The target was a pyridoxamine 5'-phosphate oxidase family protein from Pseudomonadota.

Target sequence: MTEINADIESIIKQAILSFVATVNPDGTPNLSPKASLTVRNGALYFADIASPGTIRNLRRNPAVEINVVDIFQRRGYRFRGRALILPPGNDEYLMIADWVRATNGVEYPVNHVAKIETTSITALLSPAHVYAHPLRSQDEIRSTYYHKYGVTPIRRGE

Starting minibinder sequence: SDDDKYGRLRATVTDDDTGKEVTVEVRYEKENKQSLIAGLLLFAQEASEFTDENEVSEAAVEAAASDEMKDYYSDDDIRAVIFN

Co-folded model of the target and the binder:
């Protein structure tokens, strides 16, 4: 599938981290975490602050793959496609750059913005979803991995 | 006691829908390195229910500053985990 639905948007937001894979000049993989992956008008973008190798790779070879995985839900998405490095002053560049600066301050560096022309989107599922007997709900999976990692959300006092 | 075993990440964010401040809090295990990272990610995930991930980064720095986590991670390290 190639359309970005509400669940995909939710996972992008909730996963916090994404991982951007690009191709080095020698054909080996490059992987860059902390891309600011976001969705606007059904299109996927990231801003580059400090990943010059990623941008250099994408200018030479626009082939890109991006993973997002929520470690508590034990699921995510893989995005495969082509990255377009938007020129400064482009309307879509300004939209993403303005959002980044509005949130982090006017001096926050946005060196590049990439738009992802997605060719496929694949669901990623942990074995925890596939091989459990009986199958567990999403809430049960979250609770299992909260316990495994020794974390507890505190949702009291409002 | 449980206080010796657990750390706490706590900060306020502004709910973008209501304009009101919301306290976000996550408890984690101090002696579990996975729990330090998982706690920070869970804090960011909980805060992201109310605001976008860029504002979440500053809340994570605030939460870590009031906790023992600051002894392990700089402000820039915290921002790097969340988004910046």

All structures were computed, and every binding outcome is a prediction from a modelled interface, not a measurement.

## Step 1: positions 25 and 81

The first step substituted E to R at position 25 and V to A at position 81, and predicted binding fell sharply below that of the starting design, the initial parent. The binder's second strand kept its backbone hydrogen bond from position 25 to target I154 but lost the one from E29 to target G150. Alanine also gave up valine's faint contact with target I16 and L17.

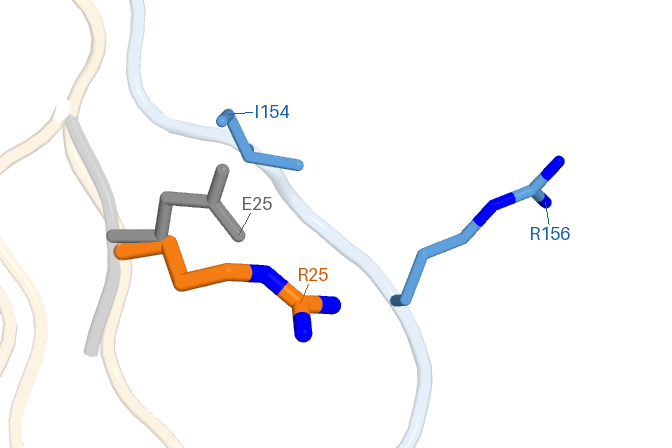
E to R at position 25 near target I154 and R156, with the old side chain gray, the new one orange and target residues blue. Here and below, any dashes link polar atoms that lie close in one sampled model; some don't hold up in repeat predictions, and the text doesn't count them.

## Step 2: positions 25, 27 and 82

With E to T at position 25, R to E at position 27 and I to V at position 82, binding was expected to be weaker than the parent's. Backbone pairing with target I154 and T152 survived, and binder residue 82 stayed marginal, so the contacts did not explain the decline.

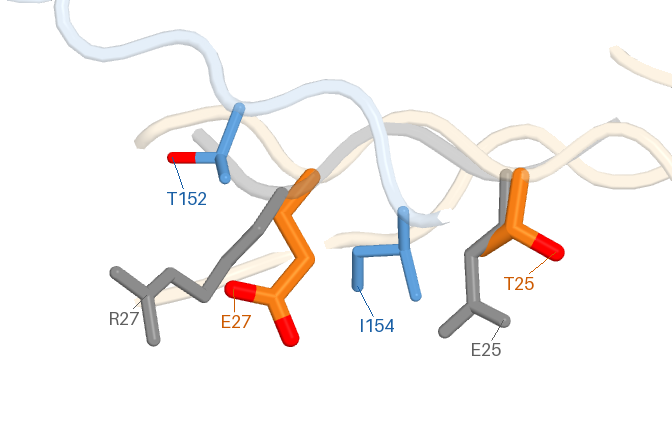
R to E at position 27 and E to T at position 25, beside target T152 and I154.

## Step 3: positions 54 and 57

After N to K at position 54 and S to K at position 57, predicted affinity rose, and the variant became the parent. On the binder's second helix, residue 54 shifted from target T103 and N104 to A102 and T103. Binder K57 hydrogen-bonded to target N104, plausibly spanning a gap too wide for serine. Binder R79 and N84 also gained contacts with target Y108 and P33, respectively.

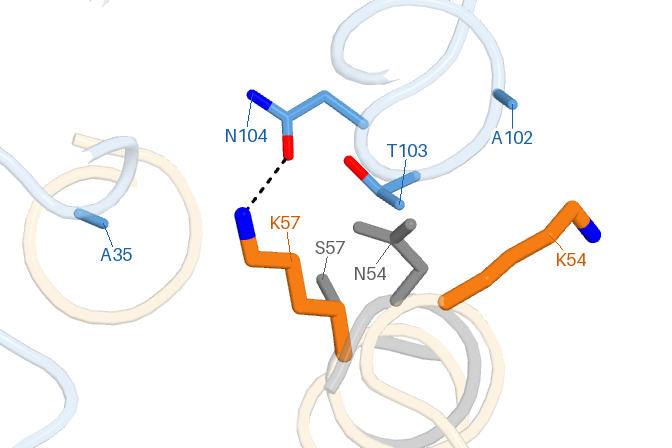
N to K at position 54 and S to K at position 57 near target A102, T103 and N104, with the old binder laid onto the new pose.

## Step 4: positions 42 and 45

For L to H at position 42 and Q to K at position 45, both in the first helix, predicted affinity was severely compromised. Leucine had nestled among target F72, Y146, V151 and P153, while glutamine had hydrogen-bonded to target Q14, D70 and R142. The variant could not be placed reliably, but polar histidine probably suited that hydrophobic patch poorly, and lysine's side chain cannot accept hydrogen bonds.

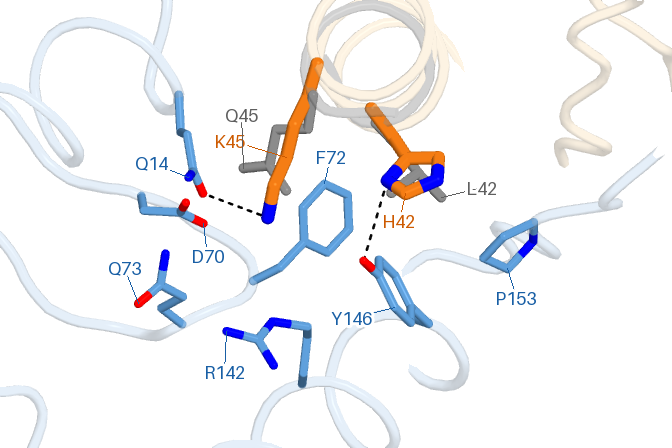
L to H at position 42 and Q to K at position 45, near target Q14, D70, F72 and Y146.

## Step 5: positions 41 and 82

Together, L to I at position 41 and I to L at position 82 appeared beneficial to modelled binding, and both were carried forward. Binder residue 41 moved from target I16 and I71 to F72, while residue 82, in the third helix, began to graze target A35 and N104. With hydrophobicity conserved, the gain presumably reflected shape.

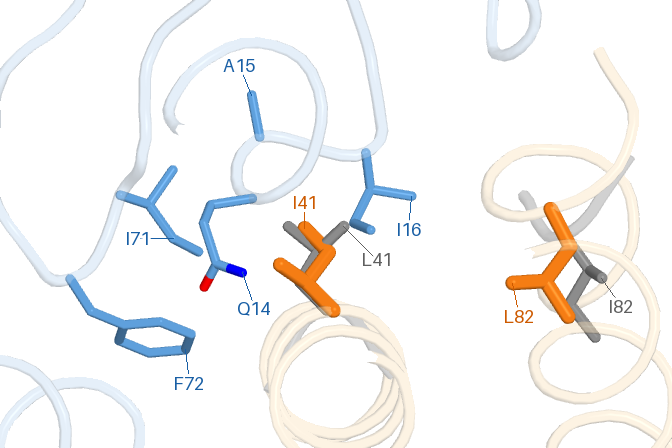
L to I at position 41 and I to L at position 82, with target I16, I71 and F72.

## Step 6: positions 35 and 83

This step combined S to V at position 35 with F to Q at position 83, and was predicted to reduce binding greatly. Lacking a hydroxyl, valine lost serine's hydrogen bonds to the target backbone at Y149 and G150. In the binder's tail, glutamine replaced aromatic packing against target Y108 with a backbone hydrogen bond. Either change could have been responsible.

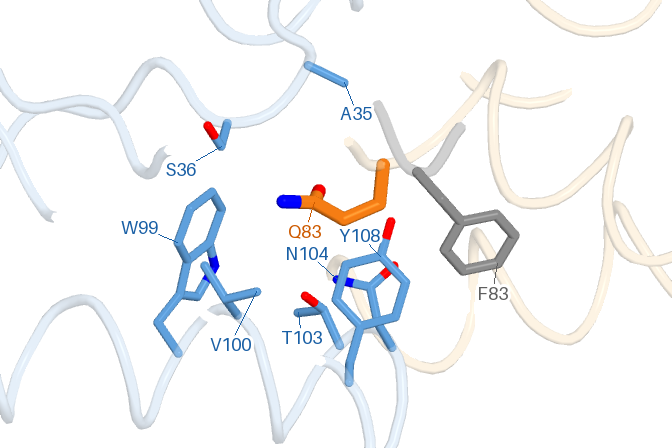
F to Q at position 83 near target N104 and Y108.

## Step 7: positions 42 and 84

With L to I at position 42 and N to Q at position 84, expected binding was far weaker than the parent's. Isoleucine, which branches nearer the backbone, no longer reached target P153. Glutamine kept the backbone bond to target A35 but lost contact with P33, suggesting that one or both sites needed a precise shape.

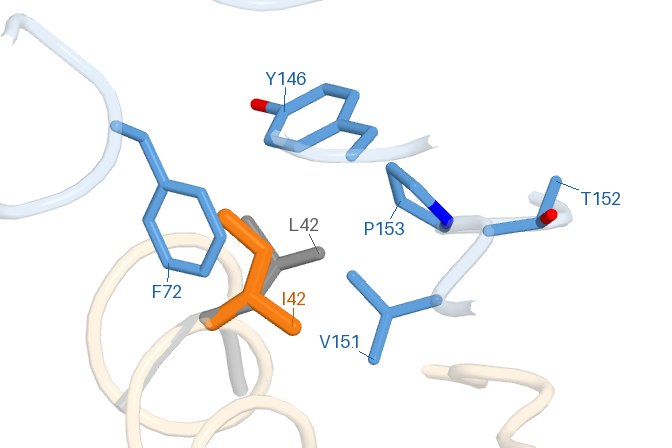
L to I at position 42 among target F72, Y146, V151 and P153.

## Step 8: positions 35 and 53

After S to R at position 35 and E to V at position 53, predicted affinity roughly matched that of the parent, which was retained. Arginine still hydrogen-bonded to the target backbone, now at K148 and Y149, and valine touched target T103 as well as W99. Lost packing by binder Q34 and A38 may have offset the added contacts.

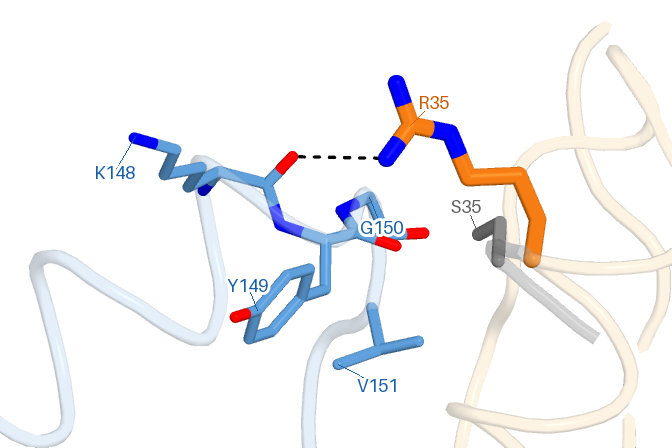
S to R at position 35 beside target K148, Y149 and G150.

## Step 9: positions 83 and 84

For F to W at position 83 and N to D at position 84, computed affinity was reduced. Tryptophan kept contact with target Y108 but not N104. Aspartate left target P33 for K34, A35 and a hydrogen bond to S36, which may not have repaid the cost of desolvating a charge.

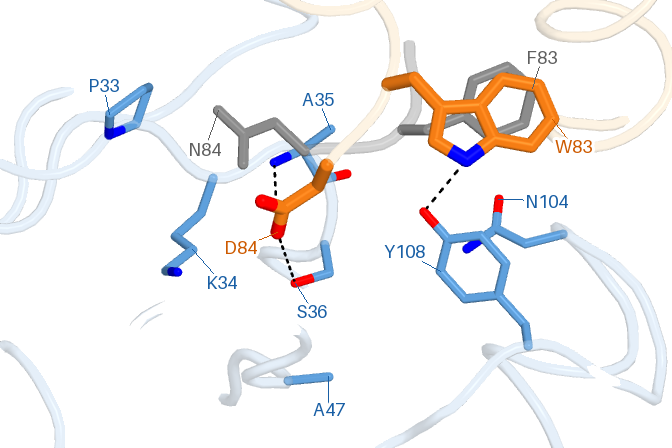
F to W at position 83 and N to D at position 84, near target P33, S36, N104 and Y108.

## Step 10: positions 79 and 80

Substituting R to K at position 79 and A to F at position 80 appeared inconsequential for predicted binding, and the parent stood. Lysine lost arginine's hydrogen bond to target Y108, while the larger phenylalanine settled against target L17 and P33. These third-helix changes may have cancelled, or each mattered little.

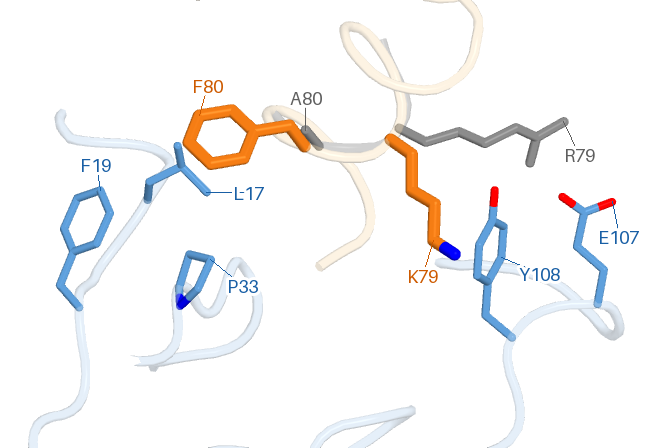
R to K at position 79 and A to F at position 80, near target L17, P33 and Y108.

## Step 11: positions 8 and 27

This step paired R to H at position 8 with R to P at position 27, and predicted binding dropped steeply. Binder R8 had only grazed target I154. Proline kept a backbone bond to target T152 but lost arginine's side-chain bond to it. Having no amide hydrogen, it probably also destabilized the strand.

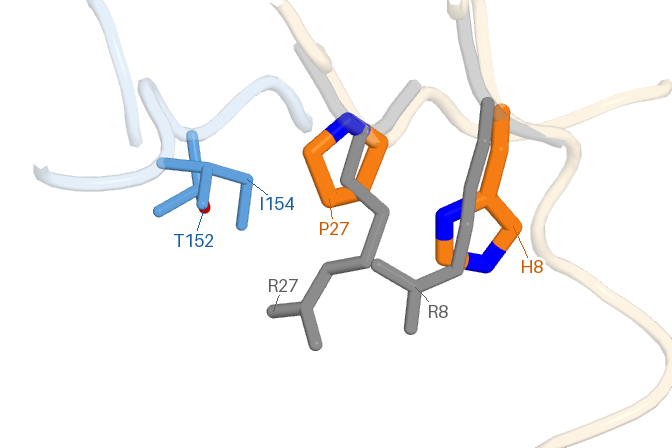
R to H at position 8 and R to P at position 27, with target T152 and I154.

## Step 12: positions 26 and 41

With V to M at position 26 and I to N at position 41, much weaker binding was expected. Methionine remained peripheral, like valine, but asparagine set a polar amide against hydrophobic target I71 and F72, a likely mismatch. Binder E46 also lost its contact with target P153 and its salt bridge to R155.

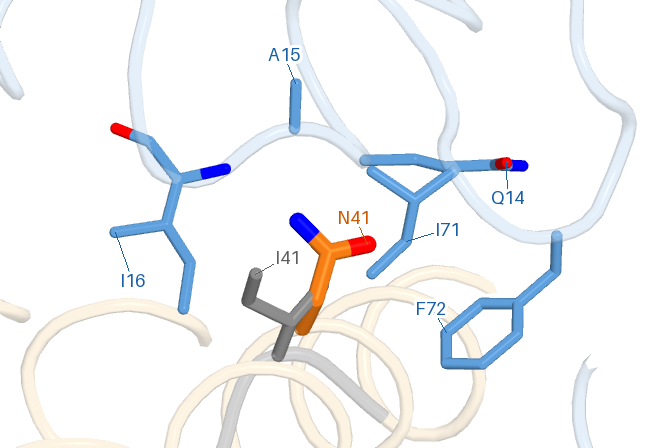
I to N at position 41 near target I16, I71 and F72.

## Step 13: positions 21 and 73

After E to D at position 21 and Y to I at position 73, modelled affinity was about level with the parent's, and the variant was set aside. The shorter aspartate lost only a glancing contact with target E158, and neither side chain at binder loop position 73 engaged the target consistently.

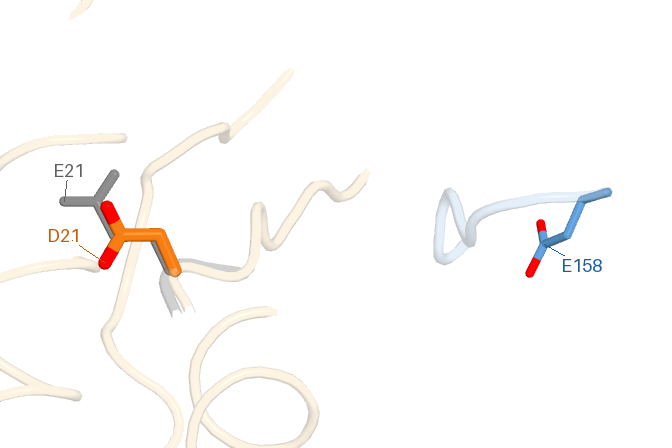
E to D at position 21, with target E158.

## Step 14: positions 27 and 57

For R to Q at position 27 and K to Q at position 57, predicted affinity was lower. Strand pairing persisted, but the side-chain hydrogen bonds to target T152 and N104 disappeared, suggesting that the longer, positively charged residue helped in at least one place.

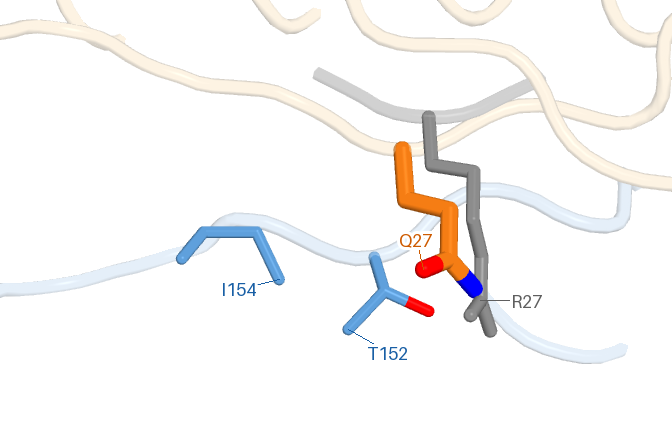
R to Q at position 27 beside target T152 and I154.

## Step 15: positions 54 and 57

Together, K to E at position 54 and K to L at position 57 appeared detrimental to computed binding. Glutamate only brushed target A102 and T103, where lysine had packed. Leucine kept contact with target T103 but could not hydrogen-bond to N104.

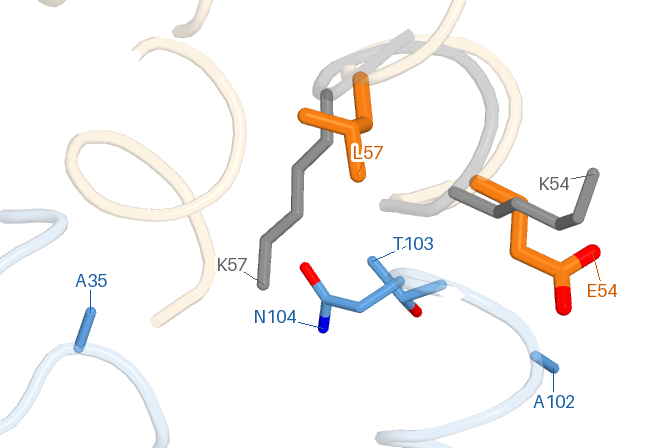
K to E at position 54 and K to L at position 57, near target A102, T103 and N104.

## Step 16: positions 26 and 45

This step substituted V to H at position 26 and Q to S at position 45, for a large predicted loss of binding. No dependable bound arrangement emerged. Serine was probably too short to bridge target Q14 and D70 as glutamine had, although histidine may also have disturbed the binder's strand.

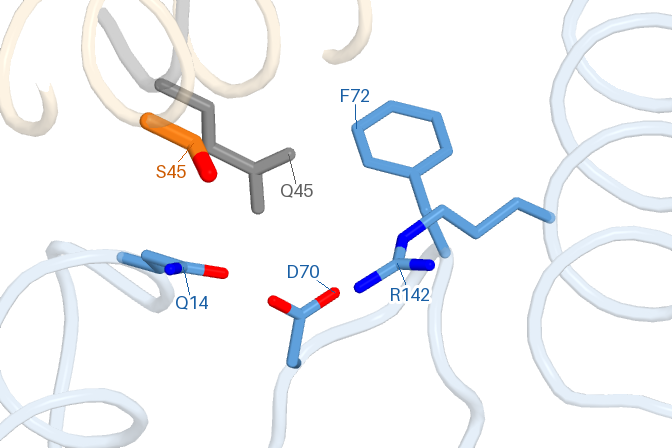
Q to S at position 45 near target Q14, D70, F72 and R142.

## Step 17: positions 21, 28 and 79

With E to D at position 21, Y to V at position 28 and R to K at position 79, expected binding was stronger than the parent's, and all three were kept. Binder K79 lay against target Y108 without arginine's hydrogen bond, while binder S35 and I41 gained packing against target G150 and I16, respectively. The substitutions at 21 and 79 had appeared in neutral steps, hinting at a role for position 28. However, valine was never tested alone and, like tyrosine, only skimmed target G150 and V151.

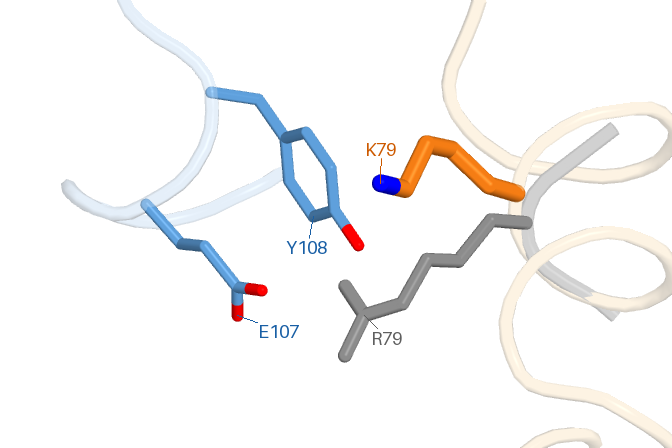
R to K at position 79 beside target E107 and Y108.

## What the predictions favored

The best design combined steps 3, 5 and 17. It had a confidently modelled interface and was predicted to bind far better than the start.

Final sequence: SDDDKYGRLRATVTDDDTGKDVTVEVRVEKENKQSLIAGLILFAQEASEFTDEKEVKEAAVEAAASDEMKDYYSDDDIKAVLFN

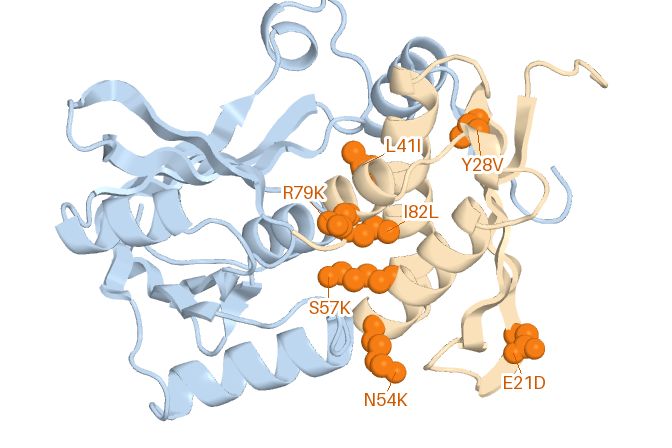
The final complex, with the target pale blue, the binder pale orange and side chains that differ from the start as orange spheres.

Because substitutions came in groups, preferences at single positions remain inferences. The predictions favored a binder strand pairing through positions 25, 27 and 29 with the target backbone at I154, T152 and G150, with arginine at 27. In the first helix, they favored a hydrogen-bond donor at 35, hydrophobic isoleucine at 41, leucine at 42 for the patch around target F72, glutamine at 45 between target Q14 and D70, and glutamate at 46 opposite target R155. Binder lysines at 54 and 57 suited target A102 to N104, while binder F83 and N84 held the tail against target Y108 and P33.

Predicted binding suffered in variants with proline in the pairing strand, polar residues at 41 or 42, a reshaped side chain at 42, 83 or 84, or lost hydrogen bonding at 35, 45 or 57.